Side-chain swaps in a nanobody against a YgiT-type zinc finger protein

The target is a bacterial YgiT-type zinc finger domain-containing protein: MKCIVCNHGHTQPGTMTATLERADTTIVVKEVPADVCDNCGEEYLSQAISAQLLKQAEEAVKAGIQVDVRKYKSAA

The starting binder is a 119-residue nanobody: QVQLVESGGGLVQAGGSLRLSCAASGSSVSDHIMGWYRQAPGKQRELVAAIYPDGSTDYADSVKGRFTISRDNAKNTVYLQMNSLKPGDTAVYYCNLVERIDSFFVMYWGQGTQVTVSS

Predicted structure:
Amino acid sequence: MKCIVCNHGHTQPGTMTATLERADTTIVVKEVPADVCDNCGEEYLSQAISAQLLKQAEEAVKAGIQVDVRKYKSAA
Amino acid sequence: QVQLVESGGGLVQAGGSLRLSCAASGSSVSDHIMGWYRQAPGKQRELVAAIYPDGSTDYADSVKGRFTISRDNAKNTVYLQMNSLKPGDTAVYYCNLVERIDSFFVMYWGQGTQVTVSS
Repeated sequence: MKCIVCNHGHTQPGTMTATLERADTTIVVKEVPADVCDNCGEEYLSQAISAQLLKQAEEAVKAGIQVDVRKYKSAA
Repeated sequence: QVQLVESGGGLVQAGGSLRLSCAASGSSVSDHIMGWYRQAPGKQRELVAAIYPDGSTDYADSVKGRFTISRDNAKNTVYLQMNSLKPGDTAVYYCNLVERIDSFFVMYWGQGTQVTVSS
């Protein structure tokens, strides 16, 4: 698909590393499925995948985690 | 949670007009990139029109001068005015909201509305 942000590139299936910061907590989630623009590099996640990342960040805050690095667990 | 609901599709003769609507909930249309995409059978989904938070717009070359994207912030709704319709405009039209979360974007999609242009 044409990239809606830069209007020049096209998004390609790939993976990305997501960093989520909430209060004193940082989680880094590797190998997240995403569509990535081949011109500007912007990374697009589905709402289902994004919801999982946000849930993990919320749980890490409640657990008092300061920093954690993990891999995304693929449902597919 | 973000929800997008398209309406206004239907059957129309070539040369006719339709206006599509996309009612959003759970997020504001004025704060995000909003887009209309279309997908014909056996084809990839393609960007048709976009409206940006600053009010600027962009269009696919195939629809420039015929289609107009707009929004009504008070109704939290985005529109696609489609004029001078051609049979090649036949597709399912999808509303899209693009939200920036941390360092990445999330794409939300509506269910789609069918537009059929007969000759």

The nanobody's CDR3 runs alongside a target strand, pairing backbone to backbone with target E43 and L45. Its side chains reach a second strand around target A18 and a helix carrying Q47, S50 and L54. The framework and other CDRs meet the target's N-terminal loop at M1, I4 and N7. Numbering is sequential along each chain, with no antibody scheme. All structures and outcomes here are computed predictions, and no binding has been measured.

The first variant is F105Y in CDR3. Binder F105 lies against target V5, E42 and Y44, and its backbone pairs with E43 and L45. The model suggests that F105Y leaves affinity higher than before, so it becomes the running best. Tyrosine has the same partners, so the contacts don't explain the gain. Its hydroxyl may simply suit the polar surroundings of target E42.

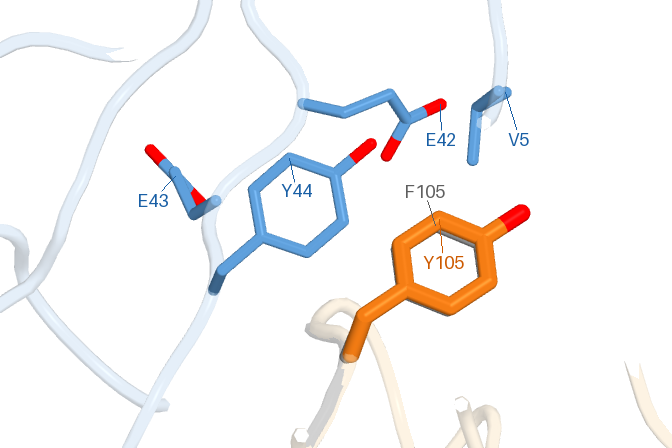
F105Y beside target V5, E42, E43 and Y44, with the old side chain gray, the new one orange and target residues blue. Each close-up shows one of several predicted models, with close polar atoms joined by dashes; a bond that most other predictions lack is treated as absent in the text.

Next is M107N. Binder M107 touches target M1 and Y44 and pairs with the backbone of L45. The predicted outcome is a more stable complex, and the swap is kept. Asparagine preserves the pairing but gives up methionine's packing, while binder Y37 and V98 lose touch with target I4. Those losses don't explain a gain, though a small, neutral polar residue may sit more comfortably here.

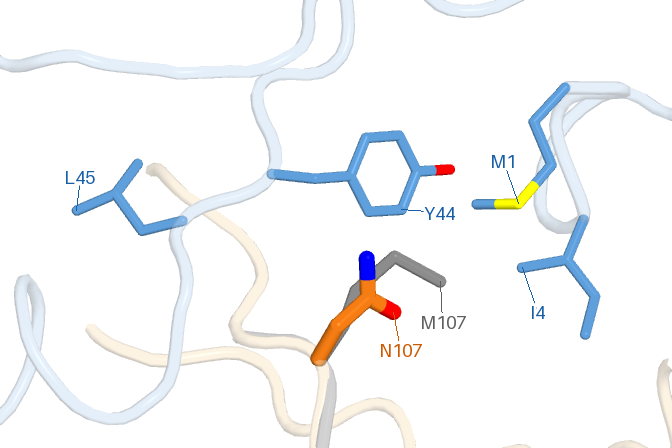
M107N with target M1, I4, Y44 and L45.

Consider V106I, where the binder's valine rests against S50 in the target helix. Relative to the running best, predicted affinity is lowered, so valine stays. Isoleucine still meets S50, and binder N107 picks up target Y44. The extra carbon finds no new partner, which may mean there is little room beside the helix.

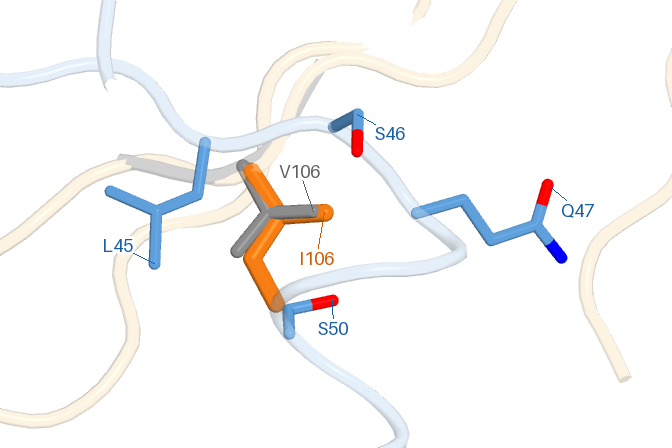
V106I with target L45, S46, Q47 and S50.

F104L changes a binder ring that sits among target M16, A18, E43 and L45. With this swap included, the binder is expected to fall far short of the running best, and it is dropped. Leucine keeps the other partners but misses E43. Binder Y105 also loses its backbone bond to target E43, and binder R100 its salt bridge to target E42, despite new contacts from binder Y37 and N107. The ring probably spans both target strands and steadies the neighboring pairing.

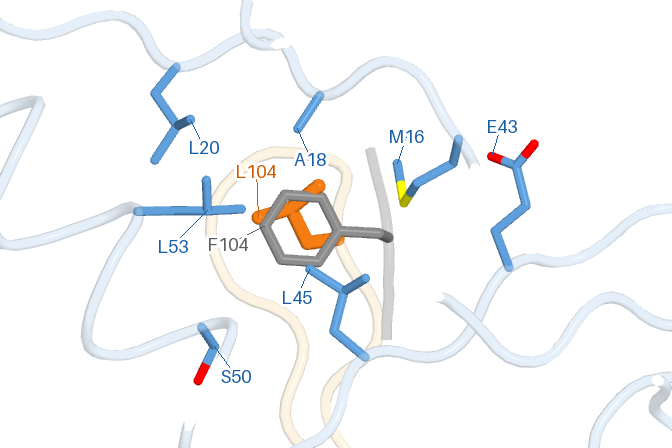
F104L among target M16, A18, L20, E43, L45, S50 and L53.

V106Q puts an amide in place of the binder valine touching target S50. In this model, it appears to leave the binder much worse at binding, and it is not kept. Glutamine hydrogen-bonds to S50 and reaches target Q47. Binder F104 gains target L53, while binder I101 loses target L54. The longer, polar side chain may shift CDR3 along the helix at a cost the new bond cannot repay.

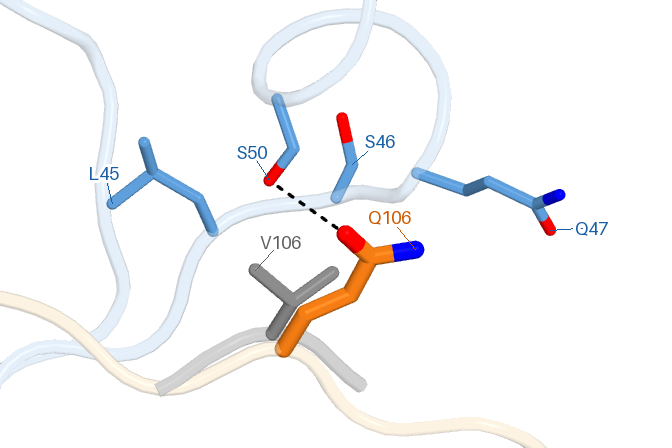
V106Q with target L45, S46, Q47 and S50.

Y105I replaces the binder ring lying against target V5, E42 and Y44. In summary, the prediction is a large setback, so tyrosine stays. Isoleucine retains the backbone pairing but misses V5. Among other shifts, binder V98 loses target Y44 and binder I33 gains target V5. A short, branched side chain probably cannot cover the surface that a flat ring does.

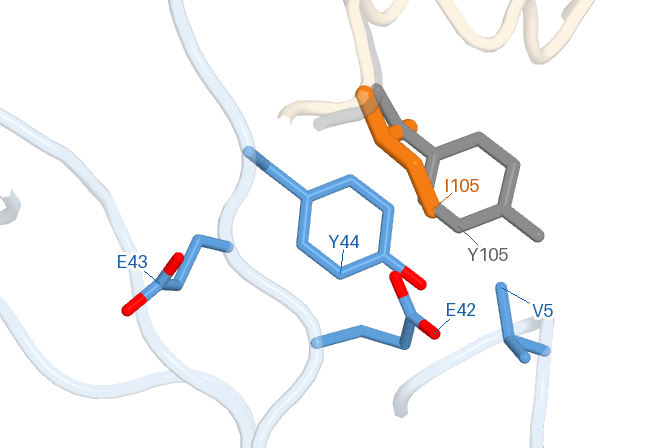
Y105I with target V5, E42, E43 and Y44.

S103H alters a CDR3 serine that only grazes target E43. The model suggests that affinity ends up higher than before, and the swap joins F105Y and M107N in the running best. Histidine lies against target T19 and hydrogen-bonds to its backbone. The likely benefit is that a nearly idle position now reaches the second target strand.

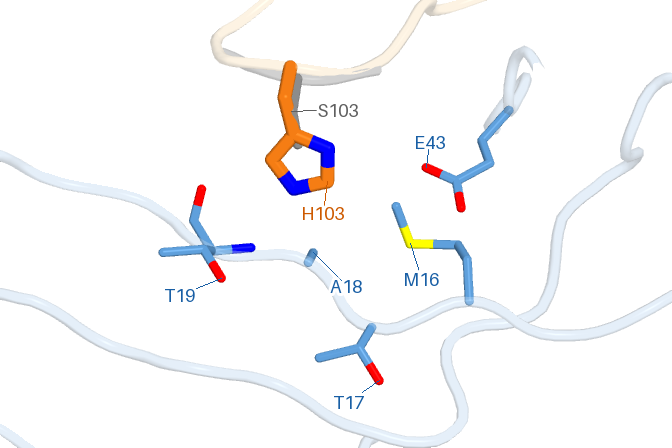
S103H with target M16, T17, A18, T19 and E43.

Y105I is now tried with binder H103 in place, where the tyrosine still contacts target V5, E42 and Y44. The computed outcome is a strongly destabilized complex, and the swap is discarded. Again isoleucine misses V5, and binder V98 loses target Y44. Binder Y52 and D102 also let go of target N7 and L20, respectively. Intact backbone pairing apparently cannot make up for the missing ring.

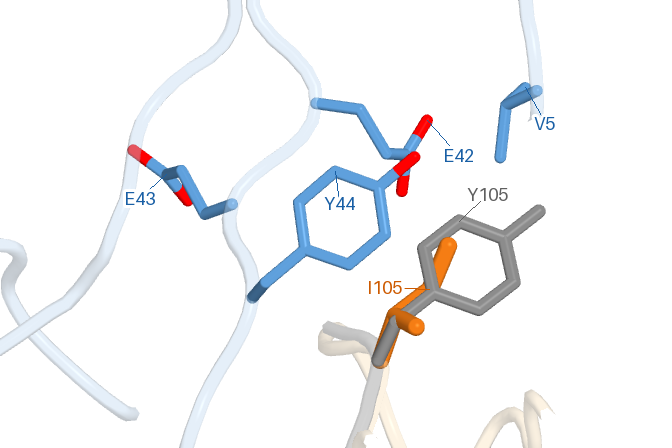
Y105I in the H103 background, with target V5, E42, E43 and Y44.

Take N107E. In the current running best, binder N107 touches target Y44 and makes backbone hydrogen bonds with L45 and Q47. Against that design, modelled affinity is lowered, so asparagine remains. Glutamate keeps Y44 and L45, loses the Q47 bond and brings its negative charge close to target D35. Both the repulsion and the lost bond could contribute.

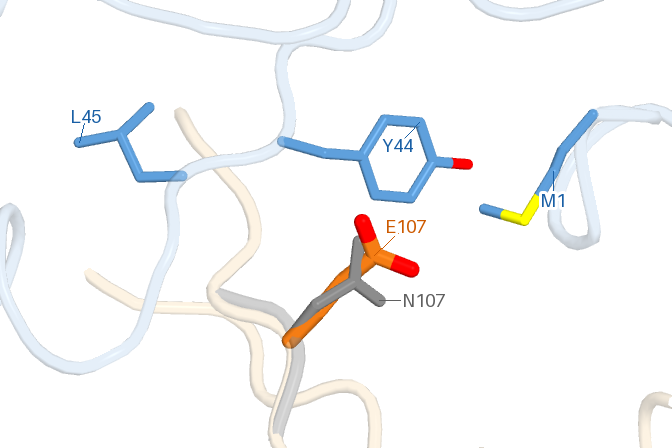
N107E with target M1, Y44 and L45.

N96D sits at the base of CDR3, where the asparagine makes only glancing contact with target I4. With N96D included, the binder is predicted to track the running best closely, and the swap is not carried forward. Aspartate has no consistent target contact, so the position is probably too peripheral for this change to matter.

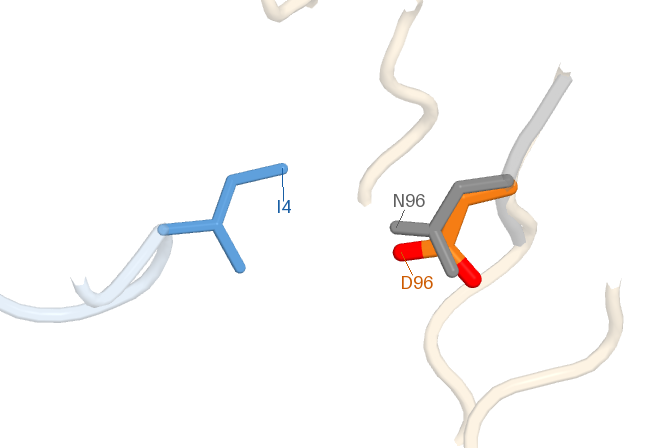
N96D near target I4.

N107D puts an acid of nearly the same shape in place of the binder asparagine contacting target Y44, L45 and Q47. In this model, the binder appears worse at binding, and N107 is retained. Aspartate holds Y44 and L45 but loses the backbone bond to Q47, and binder D102 slips off target L20. Since both acids fare worse, charge is a likelier cause than length.

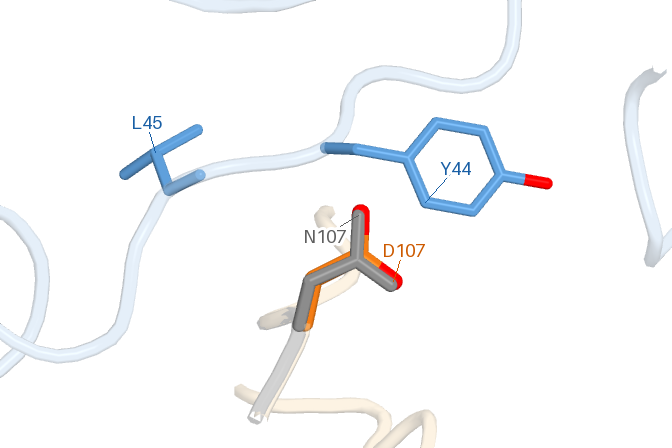
N107D with target Y44 and L45.

Y105R places a positive charge where the binder's tyrosine meets target V5, E42 and Y44. The computed verdict is a setback, leaving the running best unchanged. Arginine keeps those partners and forms a salt bridge with E42, but binder R100 loses its own bridge to that residue, and binder H103 loses its bond to target T19. The swap seems to trade one salt bridge for another while sacrificing the ring. Still reaching V5 may be why it costs less than isoleucine.

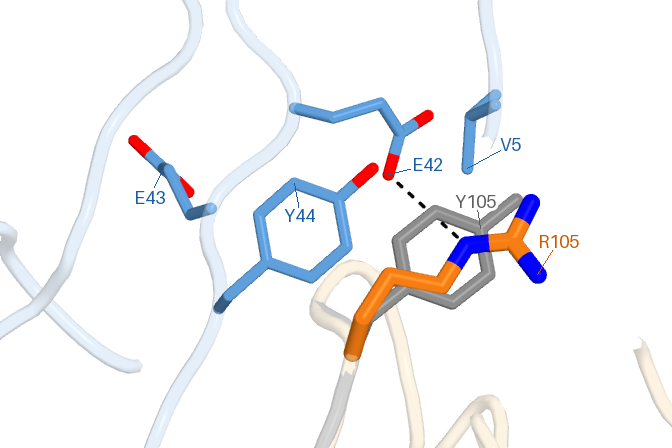
Y105R with target V5, E42, E43 and Y44.

F104L is tried in the H103 background, with the binder's phenylalanine still among target M16, A18, E43 and L45. The model suggests that it leaves affinity far lower than before, so it is set aside. Leucine now touches only A18 and L45, and the salt bridge from binder R100 to target E42 is again among the losses. The added hold on target T19 does not seem to make this ring dispensable.

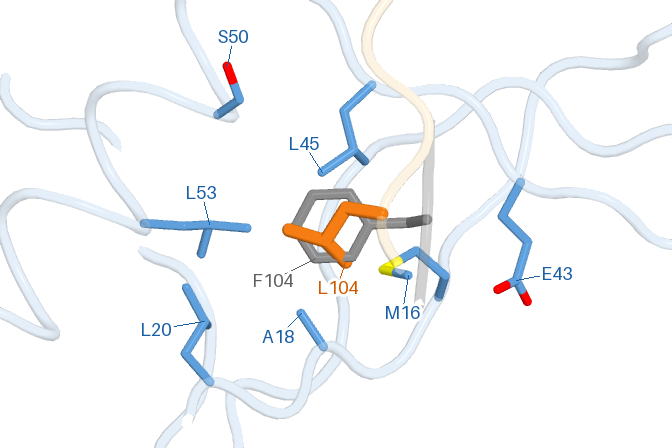
F104L in the H103 background, among target M16, A18, L20, E43, L45, S50 and L53.

V106N puts a short amide where the binder's valine meets target S50. The predicted outcome is a much less stable complex, and valine is retained. Asparagine hydrogen-bonds to S50 and to the backbone of target Q47, but binder F104 loses target A18 and binder D102 loses target L20. An amide must shed water to enter an interface, and here its new bonds probably fail to cover that cost and the disturbed packing.

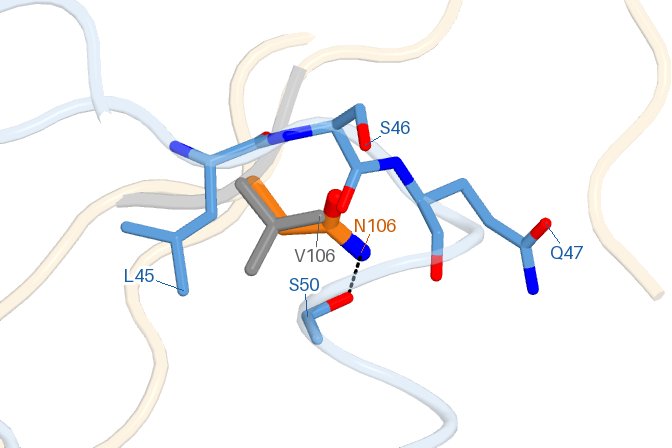
V106N with target L45, S46, Q47 and S50.

Now consider F104I, at the binder ring that contacts target M16, A18, E43 and L45. Relative to the running best, computed affinity is sharply lowered, so phenylalanine stays. Isoleucine reaches only A18 and L45. Binder R100 loses its bridge to target E42, and binder H103 its bond to target T19. As with leucine, hydrophobicity alone seems insufficient without the ring's reach and shape.

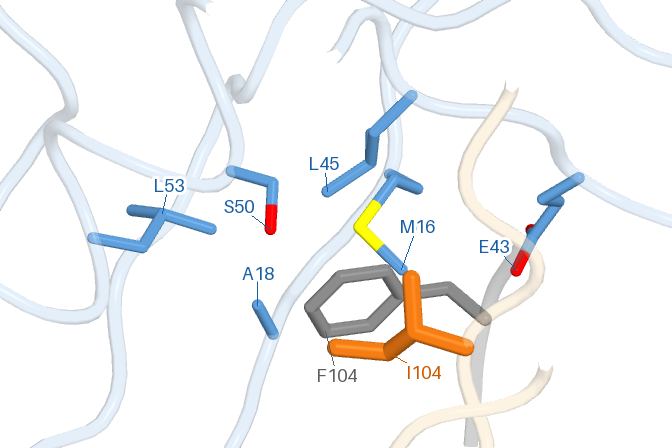
F104I among target M16, A18, E43, L45, S50 and L53.

V98M lengthens a CDR3 residue that leans on target Y44. As long as it is included, the binder is expected to underperform the running best, so it is left out. Methionine keeps Y44 and adds target I4, and binder H103 gains a bond to target E43. However, binder Y52 loses its bond to target N7, and binder F104 loses target A18. The added bulk may nudge these neighbors out of place.

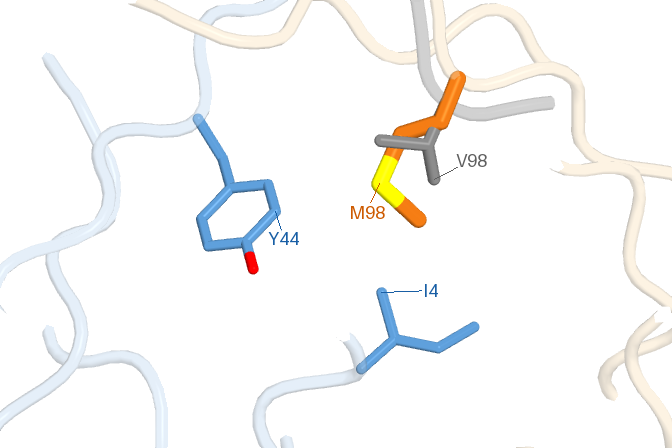
V98M with target I4 and Y44.

D58Y is in CDR2, where the aspartate hydrogen-bonds to target N7. In this model, the swap appears to leave the binder better at binding, and it is kept. Tyrosine lies against N7 and hydrogen-bonds to target K2, while binder Y37 gains a bond to the K2 backbone. That Y37 bond also appears in some losing variants, so the tyrosine's own coverage of the loop is the likelier explanation.

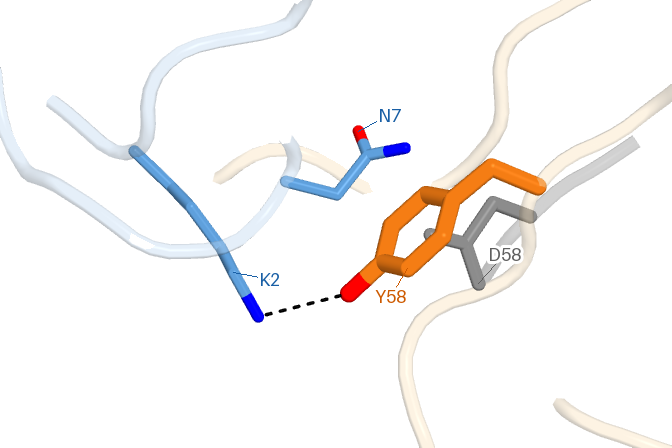
D58Y with target K2 and N7.

The best design overall carries D58Y, S103H, F105Y and M107N. Its interface is confidently modelled, and it is predicted to bind far better than the start: QVQLVESGGGLVQAGGSLRLSCAASGSSVSDHIMGWYRQAPGKQRELVAAIYPDGSTYYADSVKGRFTISRDNAKNTVYLQMNSLKPGDTAVYYCNLVERIDHFYVNYWGQGTQVTVSS

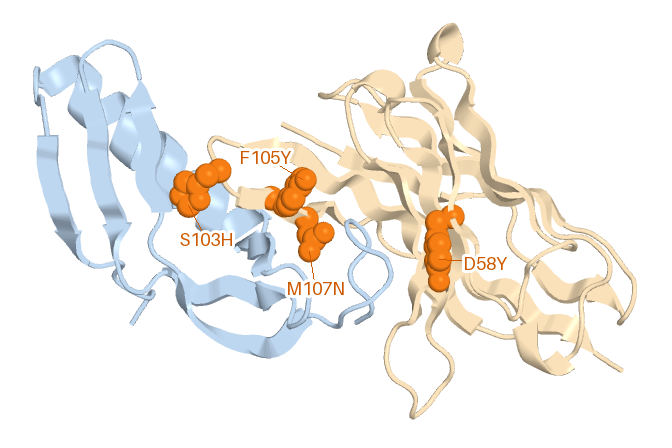
The final complex, with the target pale blue, the binder pale orange and the side chains changed by D58Y, S103H, F105Y and M107N as orange spheres.

For this target, the predictions favor a CDR3 that pairs with the backbone of target E43 and L45 and carries aromatic rings at binder positions 104 and 105. Phenylalanine suits 104, spanning the two target strands, and tyrosine suits 105, covering target V5, E42 and Y44. Among the residues tried, the binder does best with histidine at 103 to reach target T19, compact valines at 98 and 106, and neutral asparagine at 107. At the target's N-terminal loop, the predictions favor tyrosine at binder 58, alongside the unvaried binder residues around target M1 and I4.

They disfavor aliphatic replacements for either ring, arginine at 105, amides or extra bulk at 106, acids at 107 and methionine at 98. Several of those swaps add a hydrogen bond or salt bridge and still lower predicted affinity, so weigh any new contact against what its neighbors give up.